# Side-chain swaps in a minibinder against a DUF473 protein

The starting design was an 86-residue minibinder that laid its second and third helices across a helix, strands and a loop of its target, a DUF473 domain-containing protein from Methanosarcinaceae. All structures and binding outcomes here were predicted from a modeled interface, with nothing measured.

Target: MEYIALTGIADSVIEILKKHELRTLEIRNPQNFFGVLGLNAGDSVLLTSTSLQDLTDGTSGLIAKVIQKEISVHSFVSSNDLYIEERETLSARIQLECRHMARVRSVISNEIGKPVRVDARDISCYEAR

Starting binder: GPFEELERALRELKEEFRFDFGLENSINLIRNLREQGYSAEEIARHAFNFIRRQVLPYAPPGFDIEGFVEKLRRIFERFVEEVENN

Modelled complex:
């Protein structure tokens, strides 16, 4: 089954999601942000502590359902004698519900600047629910 | 409608300049901001800045950066005008 993958998610965050079933994450990492832009409520997503660089077949991850998502734009203004400069930062908050574990069978896309996509199969039994 | 025309214009721009670094991310951003209720002017500003920051670092040697940015600006200006006039 194909998933967008969020990579480099701390093991502690994944363990919390497994134990508490429902968690909101703030995504500031640009590579993961592109993945979140492609997700909708009701979609499933794969979370892994493995970095994008190390992602490969056999990588384990947690499958979570996207409950809701919000994109935040943070702007502030600095000015000088000639121009007003506007700076922007983007982040996403994503509420996730733990579903099950999965194992990557193949990496479909892992290019920098694009959503990470994998094909993964479900693995049995998890204790976090 | 104006959003469909905006997305079409962005895809045509990609084909004209043969440059596809981050256009999918940009369309996704526009759709997300629309769903969250941002105004046409806000969407245009944020998407234009996003494309500039994402596109310019990956431009190939000899790429017509000024031509691309000028056409991109006109695409967003037309989008805002169409929303405001309808």
């Amino acid at each position: 089954m194909e998933y967008i993958a969020l990579t480099g998610i701390a093991d502690s965050v994944i363990e919390i999601l497994k134990k508490h079933e429902l968690r909101t994450l703030e995504i500031r990492n640009p590579q993961n942000f592109f993945g979140v832009l492609g997700l909708n409520a009701g979609d499933s997503v794969l979370l892994t502590s493995t970095s994008l660089q190390d992602l490969t077949d056999g990588t384990s991850g947690l499958i979570a359902k996207v409950i809701q998502k919000e994109i935040s734009v943070h702007s502030f203004v600095s000015s000088n004698d000639l121009y007003i400069e506007e700076r922007e930062t983007l982040s996403a908050r994503i509420q996730l519900e733990c579903r099950h574990m999965a194992r990557v069978r193949s990496v479909i896309s892992n290019e920098i600047g694009k959503p990470v996509r994998v094909d993964a199969r479900d693995i049995s039994c998890y204790e976090a629910r | 409608g104006p959003f469909e025309e905006l997305e079409r214009a962005l895809r045509e721009l990609k084909e004209e300049f043969r440059f596809d670094f981050g256009l999918e991310n940009s369309i996704n951003l526009i759709r997300n901001l629309r769903e969250q209720g941002y105004s046409a002017e806000e969407i245009a500003r944020h998407a234009f800045n996003f494309i500039r920051r994402q596109v310019l670092p990956y431009a190939p040697p000899g790429f017509d950066i000024e031509g691309f940015v000028e056409k991109l600006r006109r695409i967003f200006e037309r989008f805002v005008e169409e929303v405001e006039n309808n």

On binder helix 2, N25, N28 and L29 rested against the target helix at F34 and L37, while N32 and Q36 reached the strand around target I71. On helix 3, F50 covered target F34 and L90, and H46 and R53 hydrogen-bonded to target E88.

Each design was made from the best one so far, called the baseline. Swaps always refer to binder residues.

## The target helix and its neighboring strands

E24D with F50I left predicted binding about unchanged. The shorter aspartate lost the salt bridge to target R117, and isoleucine traded target F34 for E88 while keeping L90. Neither lost contact appeared essential, and the starting design remained the baseline.

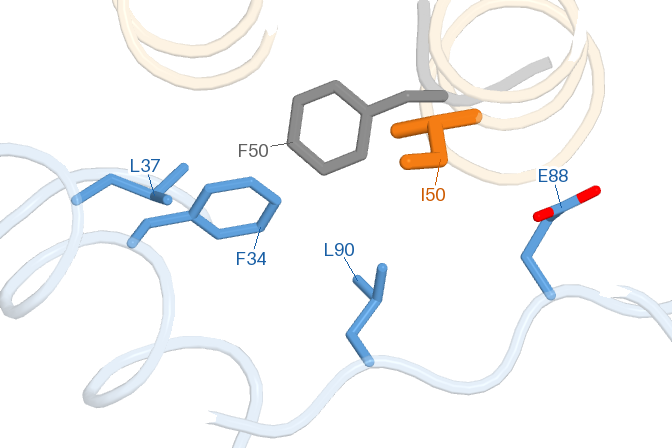
F50I beside target F34, L37, E88 and L90, with the old side chain gray, the new one orange and target residues blue. Dashes in these pictures mark polar contacts in a single prediction; the text follows the consensus of the predictions, so the two can differ.

N32Y with R53H was predicted to destabilize the complex severely. Binder N32 had hydrogen-bonded to target K69 and the L37 backbone, and binder R53 to the target E88 backbone. A bulky tyrosine and a shorter histidine may have been unable to replace those bonds, but the variant could not be placed reliably.

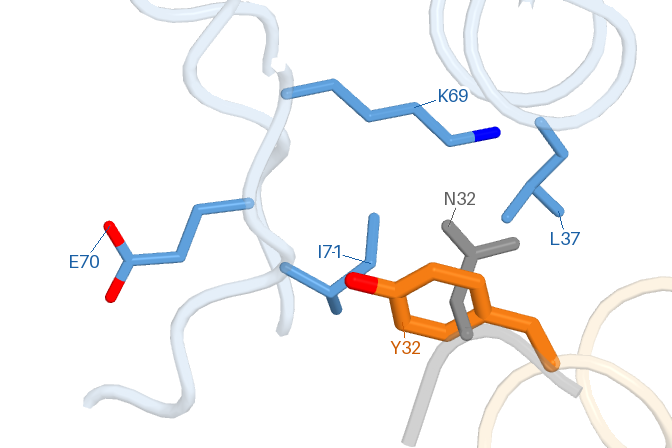
N32Y near target L37, K69, E70 and I71.

Y38R with F50W was disfavored by the calculation. Binder Y38, in a loop, had only grazed target I71 and V73, whereas F50 had sat against target F34 and L90. Tryptophan might have crowded that patch, though the modeled arrangement was too uncertain to blame either swap.

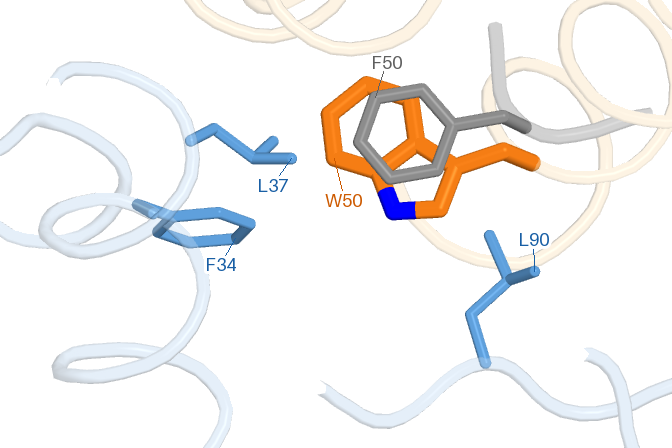
F50W with target F34, L37 and L90.

N25F with Y38L brought a large predicted loss. Binder N25 had touched target F34 and hydrogen-bonded to the G113 backbone, which a phenylalanine side chain cannot do. Without a trustworthy model of the complex, leucine's role in the loop stayed unclear.

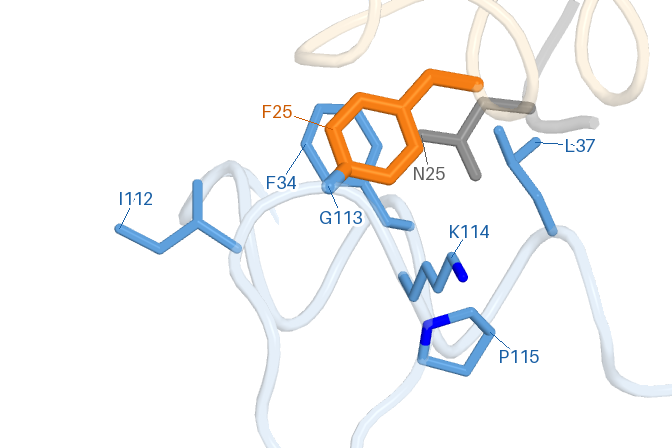
N25F among target F34, L37 and the loop from I112 to P115.

R45K with Q54M made little difference to predicted binding. Lysine formed a salt bridge with target E86, where arginine had merely brushed E88, and methionine lay against target P30 in place of F34. These new contacts brought no net advantage, so the baseline stood.

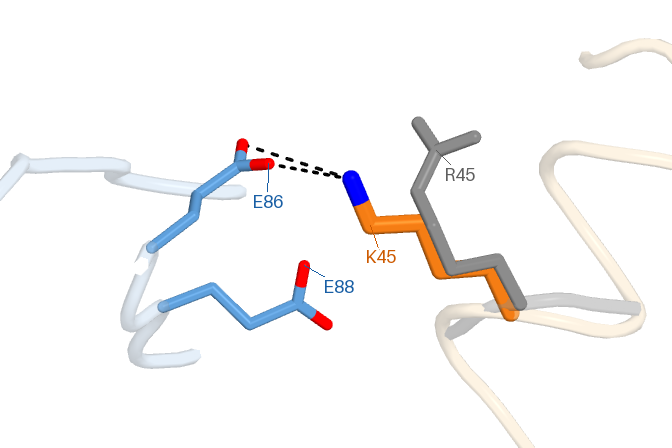
R45K beside target E86 and E88.

## Around the target's I71 strand

With N32M and Q54L, predicted binding was essentially unchanged. Methionine gave up asparagine's hydrogen bonds but lay along target K69, E70 and I71, while leucine kept only a faint touch on target F34. Binder N28 picked up the bond to the target L37 backbone, although binder E24, H46 and F50 lost contacts. A flexible chain at position 32 seemed tolerable, perhaps because its neighbor compensated.

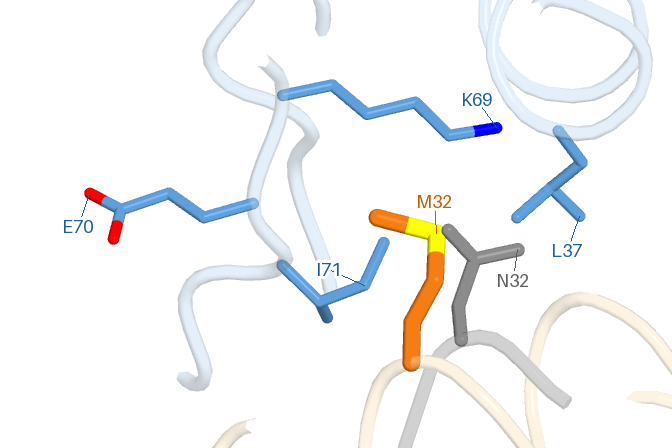
N32M with target L37, K69, E70 and I71.

N28G with Q36W was strongly disfavored by the calculation. Glycine removed a side chain that had rested on target L37, and it also tends to weaken helices. Tryptophan replaced a glutamine that had hydrogen-bonded to the target I71 backbone. Either could have mattered, and no dependable placement emerged.

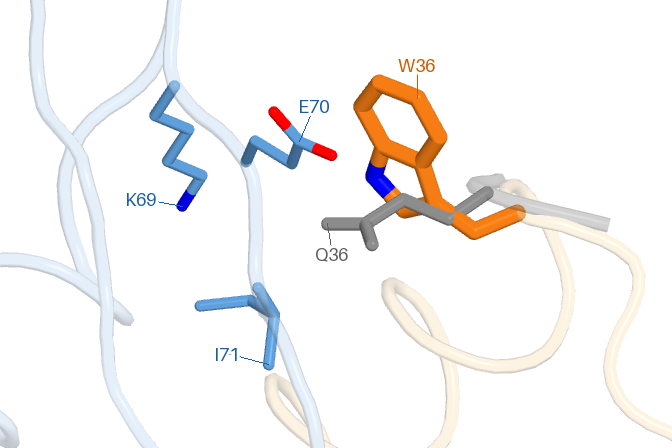
Q36W near target K69, E70 and I71.

Q36R with F50L was predicted to impair binding greatly. The swaps replaced both the amide bonded to target I71 and the ring covering target F34 and L90, and the new contacts were uncertain. Since isoleucine had been tolerated at position 50, suspicion leaned toward Q36R.

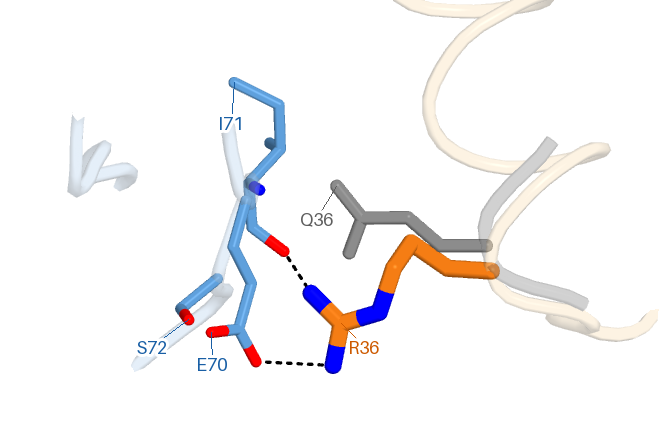
Q36R beside target E70, I71 and S72.

N32Y with F50M produced a steep predicted loss. Both designs containing Y32 had now lacked a convincing bound arrangement, suggesting that a rigid ring fitted poorly where asparagine had bridged target L37 and K69. Losing the binder's ring over target F34 could also have contributed.

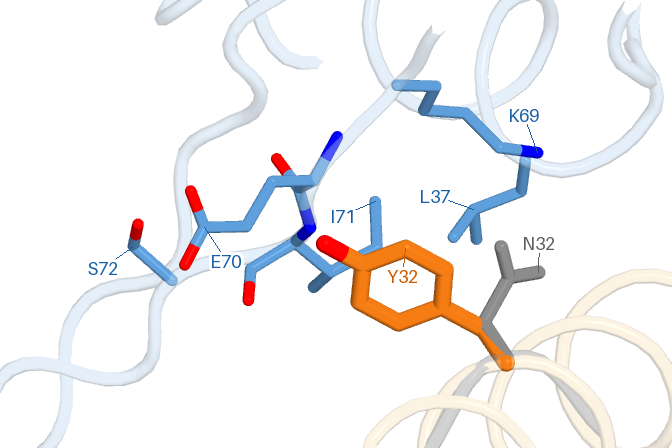
N32Y laid onto the baseline's pose, near target L37 and K69 through S72.

N25E with Q36H reduced predicted binding. Both original amides had bonded to target backbone, at G113 and I71 respectively. Such bonds need the right donor or acceptor at the right distance, which glutamate and histidine may not have supplied. The model was too uncertain to show this.

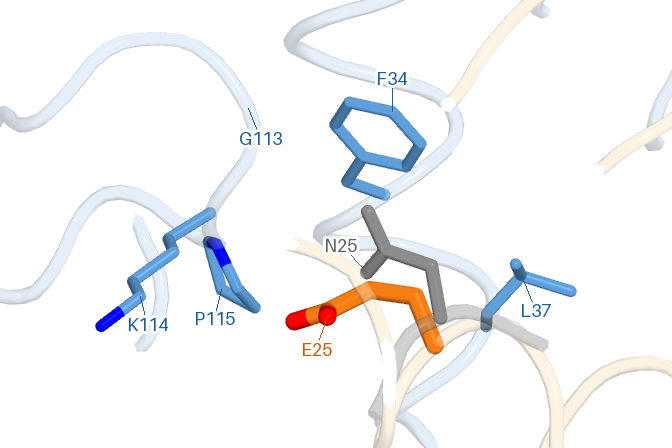
N25E with target F34, L37, G113, K114 and P115.

## The surface around target E88 and L90

R53L with Q54M was predicted to destabilize the complex. Leucine lost arginine's bond to the target E88 backbone and found no lasting partner, while methionine again shifted from target F34 to P30. Q54M had been tolerated alongside R45K, so R53L was the likelier cause, unless lysine had masked a cost.

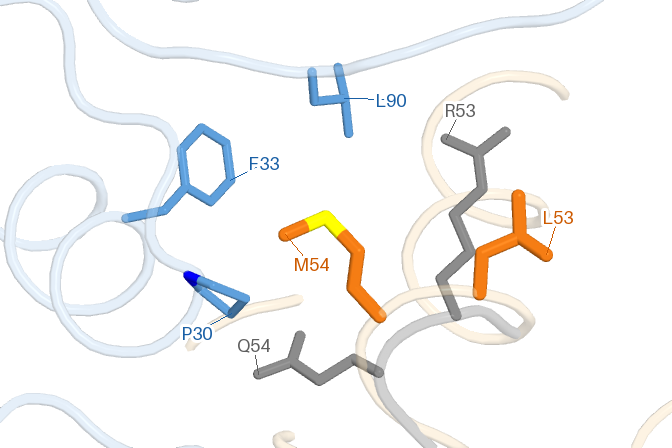
Q54M and R53L near target P30, F33 and L90, with the old binder laid onto the new pose.

N25T with L29Q sharply reduced predicted binding. Threonine may have been too short to reach target G113 as asparagine had, and glutamine put a polar group where leucine had met target L37. Both explanations remained tentative because the binder's position was unresolved.

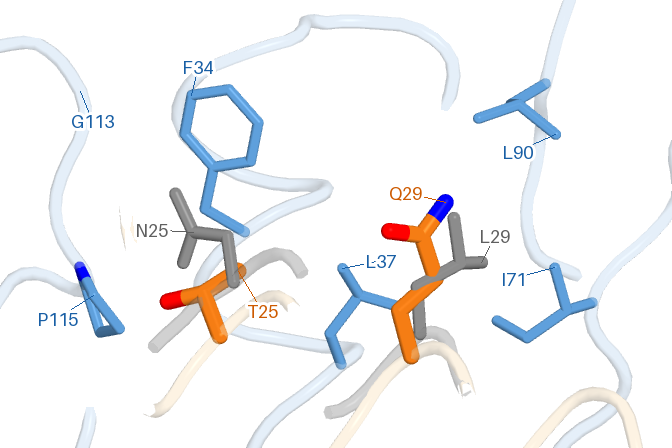
N25T and L29Q laid onto the baseline's pose, with target F34, L37, I71, L90, G113 and P115.

E24M with H46L left predicted binding much as it was. Methionine lost the salt bridge to target R117. Leucine dropped histidine's hydrogen bond to target E88 but still sat against V73 and E88, suggesting that filling this space was enough. The baseline was still the starting design.

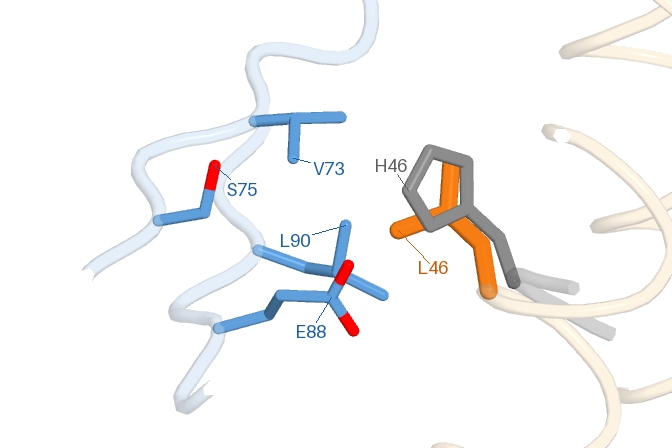
H46L among target V73, S75, E88 and L90.

## Target I71, V73 and the G113 loop

F21N with L33F was predicted to improve binding. The new binder F33 settled against target I71 and V73, which leucine had scarcely reached. N21 lightly touched target E111, I112 and K114, where phenylalanine had made no persistent contact. Binder Y58 also gained contact with target G113, while binder E24 lost its salt bridge. Fuller hydrophobic coverage of the strand was a plausible reason, though neither swap was tested alone. Both were carried into the new baseline.

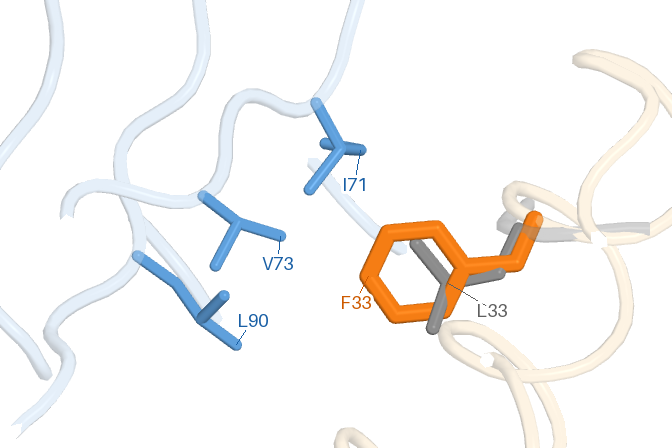
L33F with target I71, V73 and L90.

Q36K with Y58V gave a large predicted loss against that baseline. Lysine formed a salt bridge with target E70 but gave up glutamine's packing and its bond to the I71 backbone. Valine lost the tyrosine's contacts with target F34, I112 and G113. The new charge pair apparently could not repay those combined losses, and neither swap was kept.

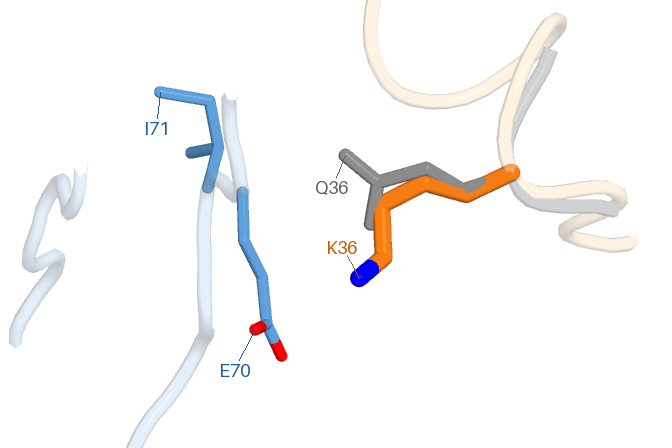
Q36K beside target E70 and I71.

K14Y with Y38R was predicted to stabilize the complex greatly, and became the baseline. Arginine hydrogen-bonded to the target I71 backbone, where tyrosine had only skimmed the strand. Position 14 had no lasting target contact before or after. Elsewhere, binder N21 bonded to target E111 and leaned on K114, and binder E24 met target P115. R38 offered the most direct explanation, but an indirect effect of Y14 could not be excluded. The earlier predicted loss with Y38R may have reflected its partner F50W or the different baseline.

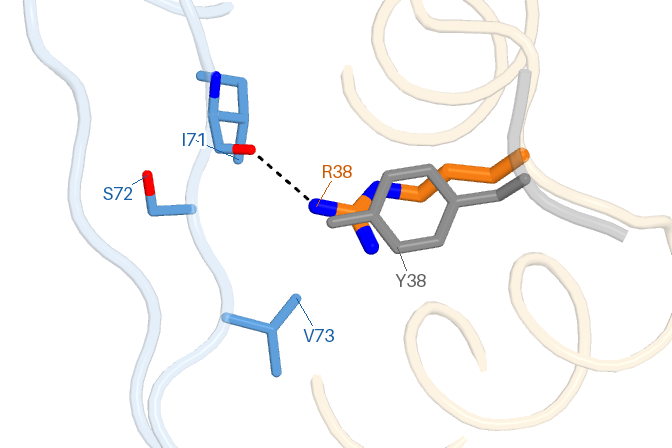
Y38R near target I71, S72 and V73.

## The interface as a whole

That last design was the best overall, with K14Y, F21N, L33F and Y38R together giving a large predicted gain over the start and a confidently modeled interface.

Final binder: GPFEELERALRELYEEFRFDNGLENSINLIRNFREQGRSAEEIARHAFNFIRRQVLPYAPPGFDIEGFVEKLRRIFERFVEEVENN

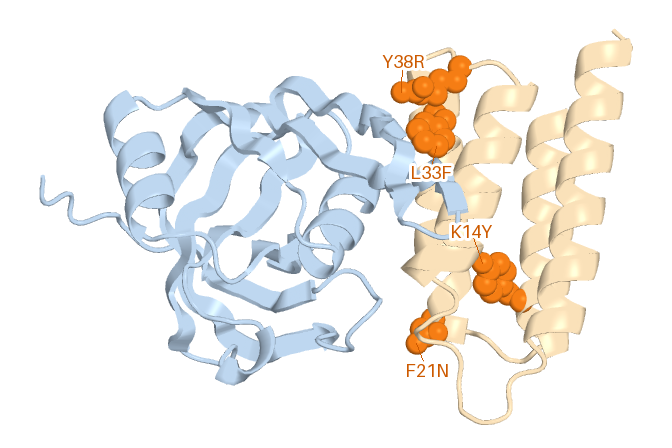
The final complex, with the target pale blue, the binder pale orange and side chains that differ from the start as orange spheres.

The predictions favored a binder that paired hydrogen bonds to target backbone with hydrophobic cover beside them. Binder Q36 and R38 bonded to the backbone of target I71, binder N32 to that of L37, and binder N25 to that of G113. Among the aromatics, binder F33 covered target I71 and V73, while binder Y58 covered target F34, I112 and G113. Binder L29 and F50 shared the nonpolar patch at target L37 and L90, and a small polar residue at binder position 21 suited the target's E111 loop.

There was latitude at binder positions 24, 45 and 54, and room for methionine at 32, leucine at 46 or isoleucine at 50. Because swaps came in pairs, the warnings were inferences. The predictions disfavored every design that replaced binder N25, Q36 or R53, although R53 was not among the final interface contacts. They also argued against tyrosine at 32, and more tentatively against glycine at 28, a polar residue at 29, a small one at 58, or tryptophan, leucine or methionine at 50. Overall, they favored keeping the backbone-bonding amides at 25 and 36 and the packing around them over adding salt bridges.